Engineer: How does an antibody grip a surface where hydrophobic side chains lie among many carboxylates, which are costly to strip of water? That is the problem at this site on UPF0473 protein BPUM_2377 from Bacillus pumilus.

The target is: MEHGEKQITIVDDNGNEQLCEVLFTFESDHFNKSYVLYYPISEQDNEEIEIHASSFTPNENGEDGELEPIETDEEWDMIEETLNTFLDQEEEDEE

The starting Fv, numbered sequentially along each chain, is: VH: EVTLKESGPALVKPTQTLTLTCTFSGFSLENVFIRLGWIRQPPGKALEWLANIAVGDRKYYNPSLKNRLTISKDTSKNQVVLTMTNMDPVDTATYYCARDERRRIDVWGQGTMVTVSS VL: DIQMTQSPSSLSASVGDRVTITCLASEDINKLLAWYQQKPGKAPKLLIYAASKLQSGVPSRFSGSGSGTDYTLTISSLQPEDFATYYCQQSYSSPLTFGGGTKVEIK

Predicted complex (target, then binder):
Amino acid sequence: MEHGEKQITIVDDNGNEQLCEVLFTFESDHFNKSYVLYYPISEQDNEEIEIHASSFTPNENGEDGELEPIETDEEWDMIEETLNTFLDQEEEDEE
Amino acid sequence: EVTLKESGPALVKPTQTLTLTCTFSGFSLENVFIRLGWIRQPPGKALEWLANIAVGDRKYYNPSLKNRLTISKDTSKNQVVLTMTNMDPVDTATYYCARDERRRIDVWGQGTMVTVSS
Amino acid sequence: DIQMTQSPSSLSASVGDRVTITCLASEDINKLLAWYQQKPGKAPKLLIYAASKLQSGVPSRFSGSGSGTDYTLTISSLQPEDFATYYCQQSYSSPLTFGGGTKVEIK
Repeated sequence: MEHGEKQITIVDDNGNEQLCEVLFTFESDHFNKSYVLYYPISEQDNEEIEIHASSFTPNENGEDGELEPIETDEEWDMIEETLNTFLDQEEEDEE
Repeated sequence: EVTLKESGPALVKPTQTLTLTCTFSGFSLENVFIRLGWIRQPPGKALEWLANIAVGDRKYYNPSLKNRLTISKDTSKNQVVLTMTNMDPVDTATYYCARDERRRIDVWGQGTMVTVSS
Repeated sequence: DIQMTQSPSSLSASVGDRVTITCLASEDINKLLAWYQQKPGKAPKLLIYAASKLQSGVPSRFSGSGSGTDYTLTISSLQPEDFATYYCQQSYSSPLTFGGGTKVEIK
């Protein structure tokens, strides 16, 4: 997993564009998709950061496709586990 | 500031359906880490987890009560609703709305006492 | 379901005493255990999560330890405001389950 400096623009529930920082991305052979975890840049100094997840499929040119909502409970379970592993690793590195 | 506030009836008759509403503020159920739900405590007894709801409309129920519980959310009102069917005097308890964040229940509502009696 | 057994069910101690409460899980829960304090008429309050991590705002006299099936909450120097009932809770698997509680009384 890579800790990204990448930013993306997300359309929120109200249709507003929001600049977000990518926390990390990962791929799943089981679901044949890629996933991105991200949070709004406006929240980076907050005590509680709202972390979101979306899926994508890179196109044939190697560019990332559009972000899509997570479709299944099994995908969500995998995302939660992966995120928890990522954050546990970060906490150990800081200690 | 994160807050949780329970509302619902204080008295329910046996066989009736209990409907409890938790109104929350200061956070979003779209956060991957958050589950919001219900825990009850009969007078003088231990805590019992009932149900949680999470992002993607994922719902988790205590299997000992699974046929009696329904949890749902209304994000436009910042509410989570629990229904529990076929109430019995043994269901008399304080019902707490509770937020689970990264496998810890870090915020609890004040609780609402529900008495099941004729 | 994972059963959580707390001991003792109650205890009395003097201010300044070291108090230890134990929680035994019926199977390995990989340190996914929390401790709560509940005072009469109030909601529970989180003290410890992940077996040993102190929640923000909780006094440092509270500590947690353990692994596998055996877990411990310690109050290093009991204070008058520590009169309460304490509960452990596993978050390893659904359903989430709580111990039966330990009532701590100050002599």

Analyst: Every structure and outcome here is a model's prediction rather than a laboratory measurement.

Engineer: Heavy Glu30 in CDR-H1 grazes target Glu50, Ile51 and His52, while heavy Arg99 in CDR-H3 forms a salt bridge with target Glu48. In the model, do Glu30Leu and Arg99Asn tighten or loosen the complex?

Analyst: They loosen the modelled complex greatly, leaving no reliable pose. Losing the salt bridge may be responsible, but the substitutions come together.

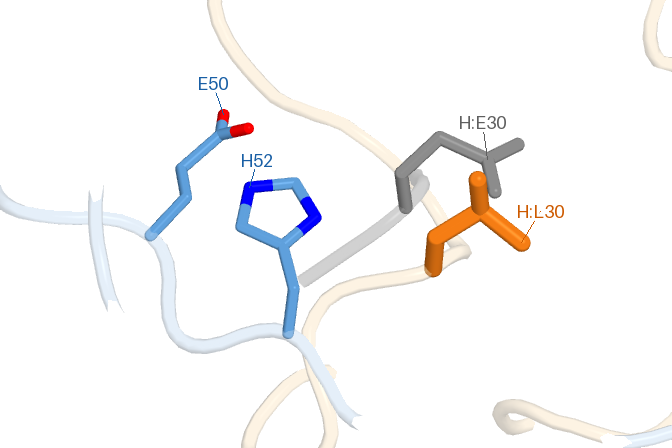
Heavy Glu30Leu beside target Glu50 and His52, with the old side chain gray, the new one orange and target residues blue. Dashes in these pictures mark polar contacts in a single prediction; the description keeps to bonds found in a majority of the models.

Engineer: Heavy Gly56 in CDR-H2 just reaches target Asp73 and Trp76. Say whether Gly56Ala with heavy Glu30Asp raises predicted binding.

Analyst: It doesn't; predicted binding is about flat. Heavy Ala56 rests against target Trp76, but heavy Asp30 sits near the like charge of target Glu50. Gains and losses may cancel.

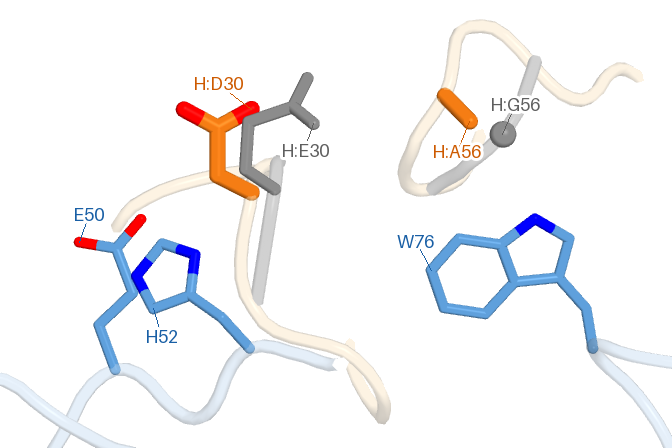
Heavy Glu30Asp and Gly56Ala with target Glu50, His52 and Trp76.

Engineer: In CDR-H1, heavy Ser28 hydrogen-bonds to target Glu50. Heavy Val32 pairs backbones with target Ile51 and touches target His52 and Leu83. True or false: Ser28Ile with Val32His would outperform the start.

Analyst: False, the two are predicted roughly to tie. In a different pose, heavy Ile28 has no lasting contact, while heavy His32 bonds to the target's Ile49 backbone and lies against its Ile51 and Leu83.

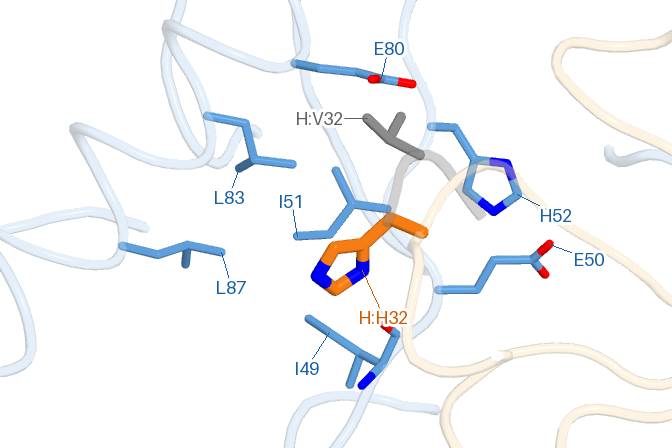
Heavy Val32His with target Ile49, Glu50, Ile51, His52 and Leu83.

Engineer: Heavy Arg58 in CDR-H2 bridges to the target's Asp77 and Glu80 and touches its Asp73 and Trp76. Heavy Arg102 in CDR-H3 bridges to its Asp88 and Glu91 and touches its Leu87. Should I expect heavy Ser28Asn, Arg58Asn and Arg102Trp to boost binding?

Analyst: No, expect a steep decline, with no trustworthy pose. Removing positive charges that face an acidic helix is a plausible cause.

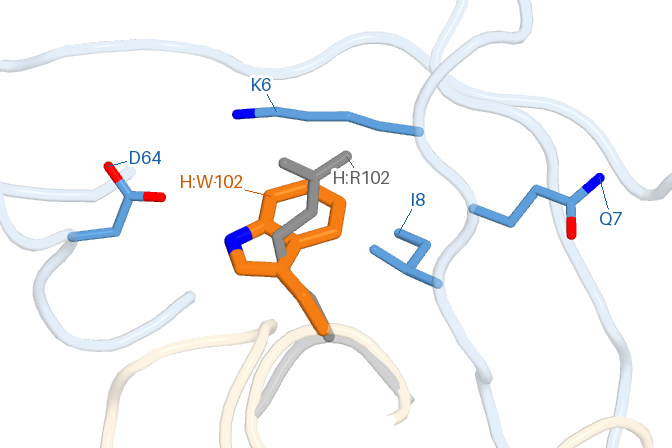
Heavy Arg102Trp near target Lys6, Gln7, Ile8 and Asp64, with the old binder laid onto the new pose.

Engineer: Light Ser52 in CDR-L2 and light Pro95 in CDR-L3 have no stable target contacts. Are Ser52Asp and Pro95Glu likely to harm binding?

Analyst: No, they are predicted to be neutral. Neither new residue engages the target, which probably explains why the extra negative charge is tolerated.

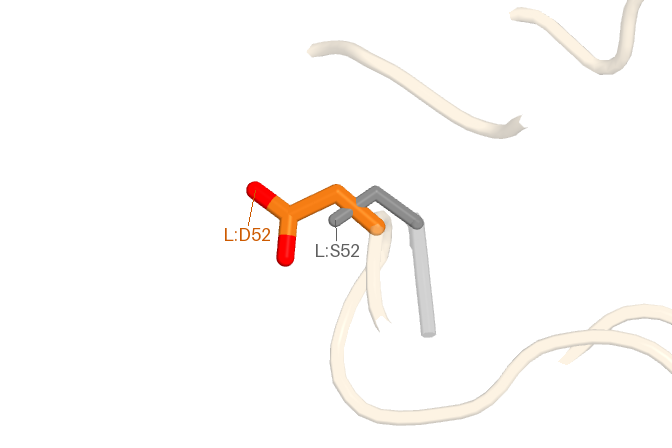
Light Ser52Asp, with no target residue close enough to draw.

Engineer: Returning to the salt-bridging arginines, do heavy Arg58Phe and Arg99Lys give better affinity than the start, still the best design so far?

Analyst: No, far poorer predicted affinity, and no dependable pose. Keeping a positive charge at heavy position 99 is not enough here. Lysine's shorter reach, the charge lost at heavy position 58, or both could matter.

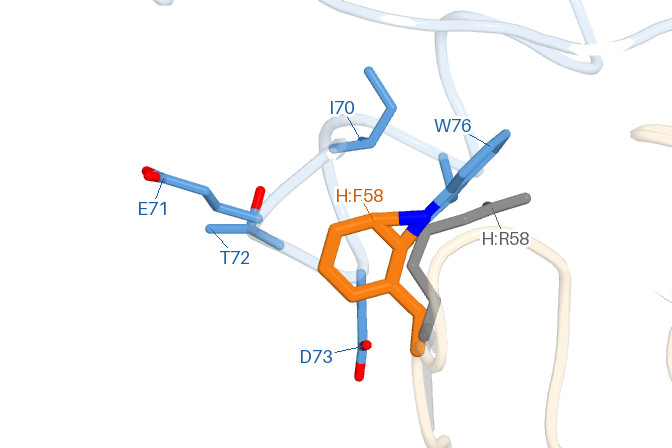
Heavy Arg58Phe near target Ile70, Glu71, Thr72, Asp73 and Trp76, with the old binder laid onto the new pose.

Engineer: Heavy Arg35 in CDR-H1 bridges to target Glu80, and heavy Glu101 in CDR-H3 has no consistent target partner. Do Arg35His and Glu101Tyr, together with heavy Glu30Asp, tighten or loosen the modelled complex?

Analyst: They tighten it greatly in the model, and all three carry forward. Heavy His35 touches and hydrogen-bonds to target Glu80. Heavy Tyr101 lies against the target's Glu48 and bonds to its Ile49 backbone, while heavy Asp30 stays peripheral. Replacing a carboxylate with an aromatic hydrogen-bond donor beside an acidic loop plausibly helps, though no substitution is isolated.

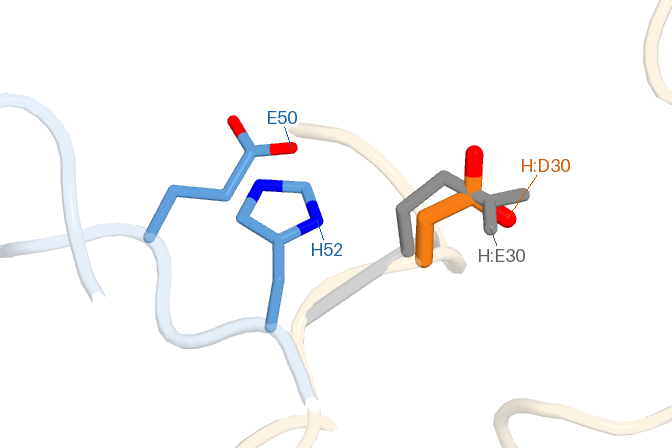
Heavy Glu30Asp with target Glu50 and His52.

Engineer: Heavy His35 now holds target Glu80, heavy Val55 in CDR-H2 touches target Trp76, and heavy Arg58 keeps its salt bridges. Say whether His35Tyr, Val55Tyr and Arg58Glu raise predicted binding.

Analyst: They don't; they lower it sharply, and the model settles on no pose. The larger rings may crowd the target helix, and glutamate would face its acids.

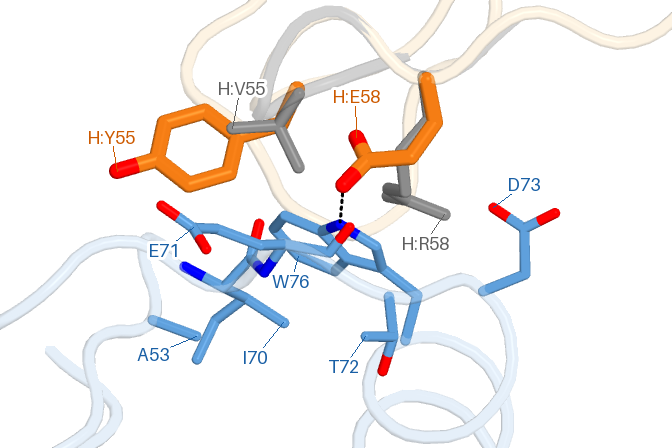
Heavy Arg58Glu and Val55Tyr near target Ala53, Ile70, Asp73 and Trp76, with the old binder laid onto the new pose.

Engineer: True or false: heavy Arg58Val and Arg99His, replacing the salt-bridge partners of target Asp77, Glu80 and Glu48, would outperform the best design so far.

Analyst: False, that design is predicted to underperform. Heavy Val58 touches target Trp76 and Glu80, and heavy His99 hydrogen-bonds to target Glu48. These contacts apparently fail to make up for the charge pairs.

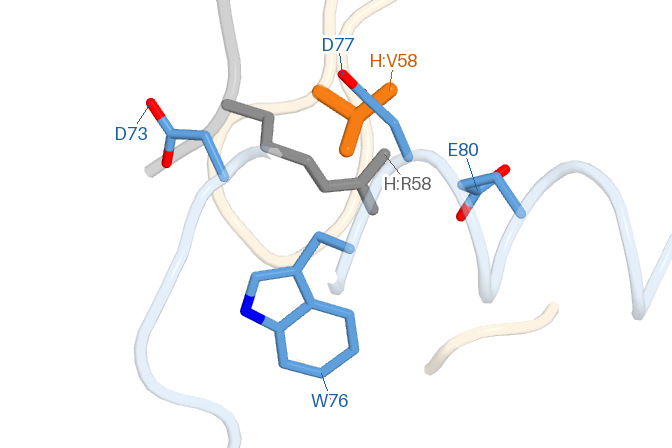
Heavy Arg58Val with target Asp73, Trp76, Asp77 and Glu80.

Engineer: Heavy Tyr101 meets target Glu48 and Ile49, while heavy Arg103, also in CDR-H3, touches target Asn84 and bridges to target Asp88. Should I expect Tyr101Lys and Arg103Tyr to boost binding?

Analyst: No, expect a large decline. Heavy Lys101 gains a salt bridge to target Glu48, and heavy Tyr103 hydrogen-bonds to target Asn84. The ring packing, backbone bond and salt bridge given up may together be worth more.

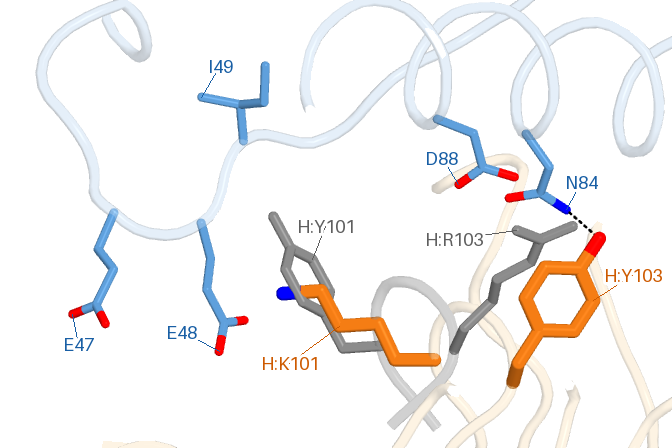
Heavy Arg103Tyr and Tyr101Lys with target Glu47, Glu48, Ile49, Asn84 and Asp88.

Engineer: Heavy Val32 sits among target Ile51, His52, Trp76 and Leu83, and heavy Arg58 pairs with target Asp77 and Glu80. Are Val32Tyr and Arg58Ile likely to be harmful?

Analyst: No, likely neutral in the model, but the pose changes. Heavy Tyr32 meets target Ile51, Leu83 and Leu87, while heavy Ile58 moves to target Glu48, Ile49 and Glu50. The tie therefore says little about how either would fit the earlier arrangement.

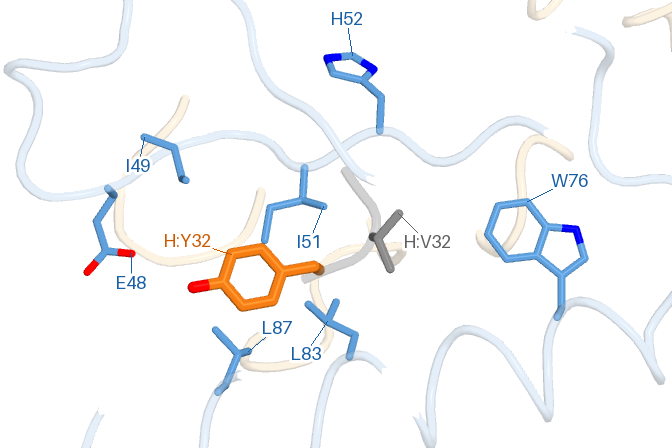
Heavy Val32Tyr with target Ile51, His52, Trp76, Leu83 and Leu87.

Engineer: Heavy Phe33 in CDR-H1 covers target Ile49, Ile51, Leu83 and Leu87, and heavy Tyr101 still holds target Glu48 and Ile49. Do Phe33Trp and Tyr101Ile give better affinity than the best design so far?

Analyst: No, much poorer predicted affinity. Heavy Trp33 loses target Ile49, and heavy Ile101 only skims target Glu48, with no hydroxyl to offer. Weaker contact with that loop may contribute, as may tryptophan's bulk.

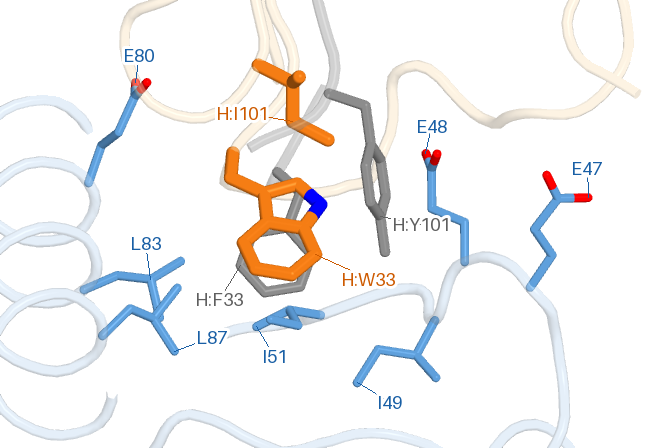
Heavy Phe33Trp and Tyr101Ile with target Glu48, Ile49, Ile51, Leu83 and Leu87.

Engineer: Light Ser56 in CDR-L2 hydrogen-bonds to target Glu47, and heavy Val32 pairs backbones with target Ile51. Do light Ser56Arg and heavy Val32Leu tighten or loosen the modelled complex?

Analyst: They tighten it in the model, and both carry forward. Light Arg56 forms a salt bridge with target Glu47. Heavy Leu32 keeps the backbone bond and reaches target Leu37, while leaving target His52. Either the charge pair or the deeper packing could account for the gain.

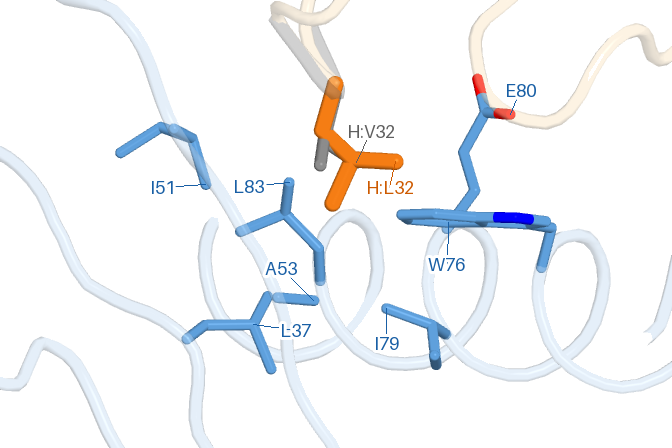
Heavy Val32Leu with target Leu37, Ile51, Trp76 and Leu83.

Engineer: Heavy Leu32 now touches target Leu37, Ile51, Trp76 and Leu83, beside heavy Phe33 on its hydrophobic patch. Say whether Leu32Val with Phe33Leu raises predicted binding.

Analyst: It does, and both are kept. Heavy Val32 retains the backbone bond and meets target Ile51, His52, Trp76, Glu80 and Leu83. Heavy Leu33 covers target Ile51, Leu83 and Leu87. Smaller side chains may seat the loop better, but the contacts don't fully explain it: heavy positions 33 and 101 both lose their hold on target Ile49, so those contacts appear dispensable.

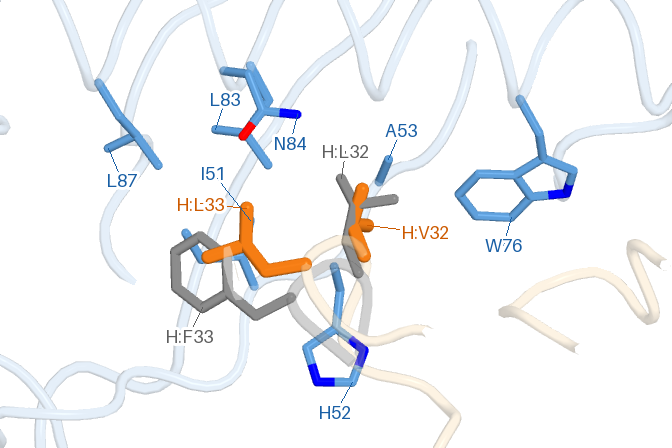
Heavy Leu32Val and Phe33Leu with target Ile51, His52, Trp76, Leu83 and Leu87.

Engineer: Which design is best overall?

Analyst: That one, predicted to bind far better than the start. It carries heavy Glu30Asp, Phe33Leu, Arg35His and Glu101Tyr, plus light Ser56Arg.

Its sequence is: VH: EVTLKESGPALVKPTQTLTLTCTFSGFSLDNVLIHLGWIRQPPGKALEWLANIAVGDRKYYNPSLKNRLTISKDTSKNQVVLTMTNMDPVDTATYYCARDYRRRIDVWGQGTMVTVSS VL: DIQMTQSPSSLSASVGDRVTITCLASEDINKLLAWYQQKPGKAPKLLIYAASKLQRGVPSRFSGSGSGTDYTLTISSLQPEDFATYYCQQSYSSPLTFGGGTKVEIK

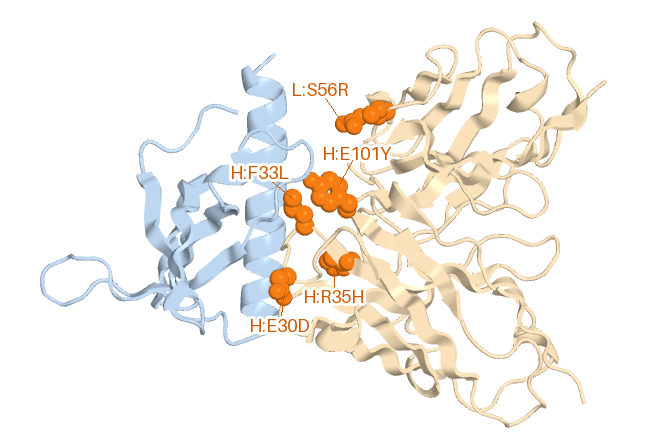
The final complex, target pale blue and binder pale orange, with side chains that differ from the start as orange spheres.

Engineer: What does this target want from a binder?

Analyst: The predictions favor a compact hydrophobic center ringed by positive charges. Heavy Val32 and Leu33 cover the patch around target Ile51 and Leu83, heavy Val55 meets target Trp76, and heavy Asn31 and Val32 hydrogen-bond to the target backbone. Polar rings suit heavy positions 35 and 101, with histidine against target Glu80 and tyrosine against target Glu48. Around them, heavy Arg58, Arg99 and Arg102 and light Lys53 and Arg56 pair with the target's acids.

The predictions disfavor replacing heavy Arg99 or Tyr101, and designs lacking heavy Arg58 fall behind except for one that ties in another pose. Larger aromatic side chains at heavy positions 32 and 33 bring no predicted gain. Because the substitutions come in groups, these preferences are firmer for the combinations than for any single residue.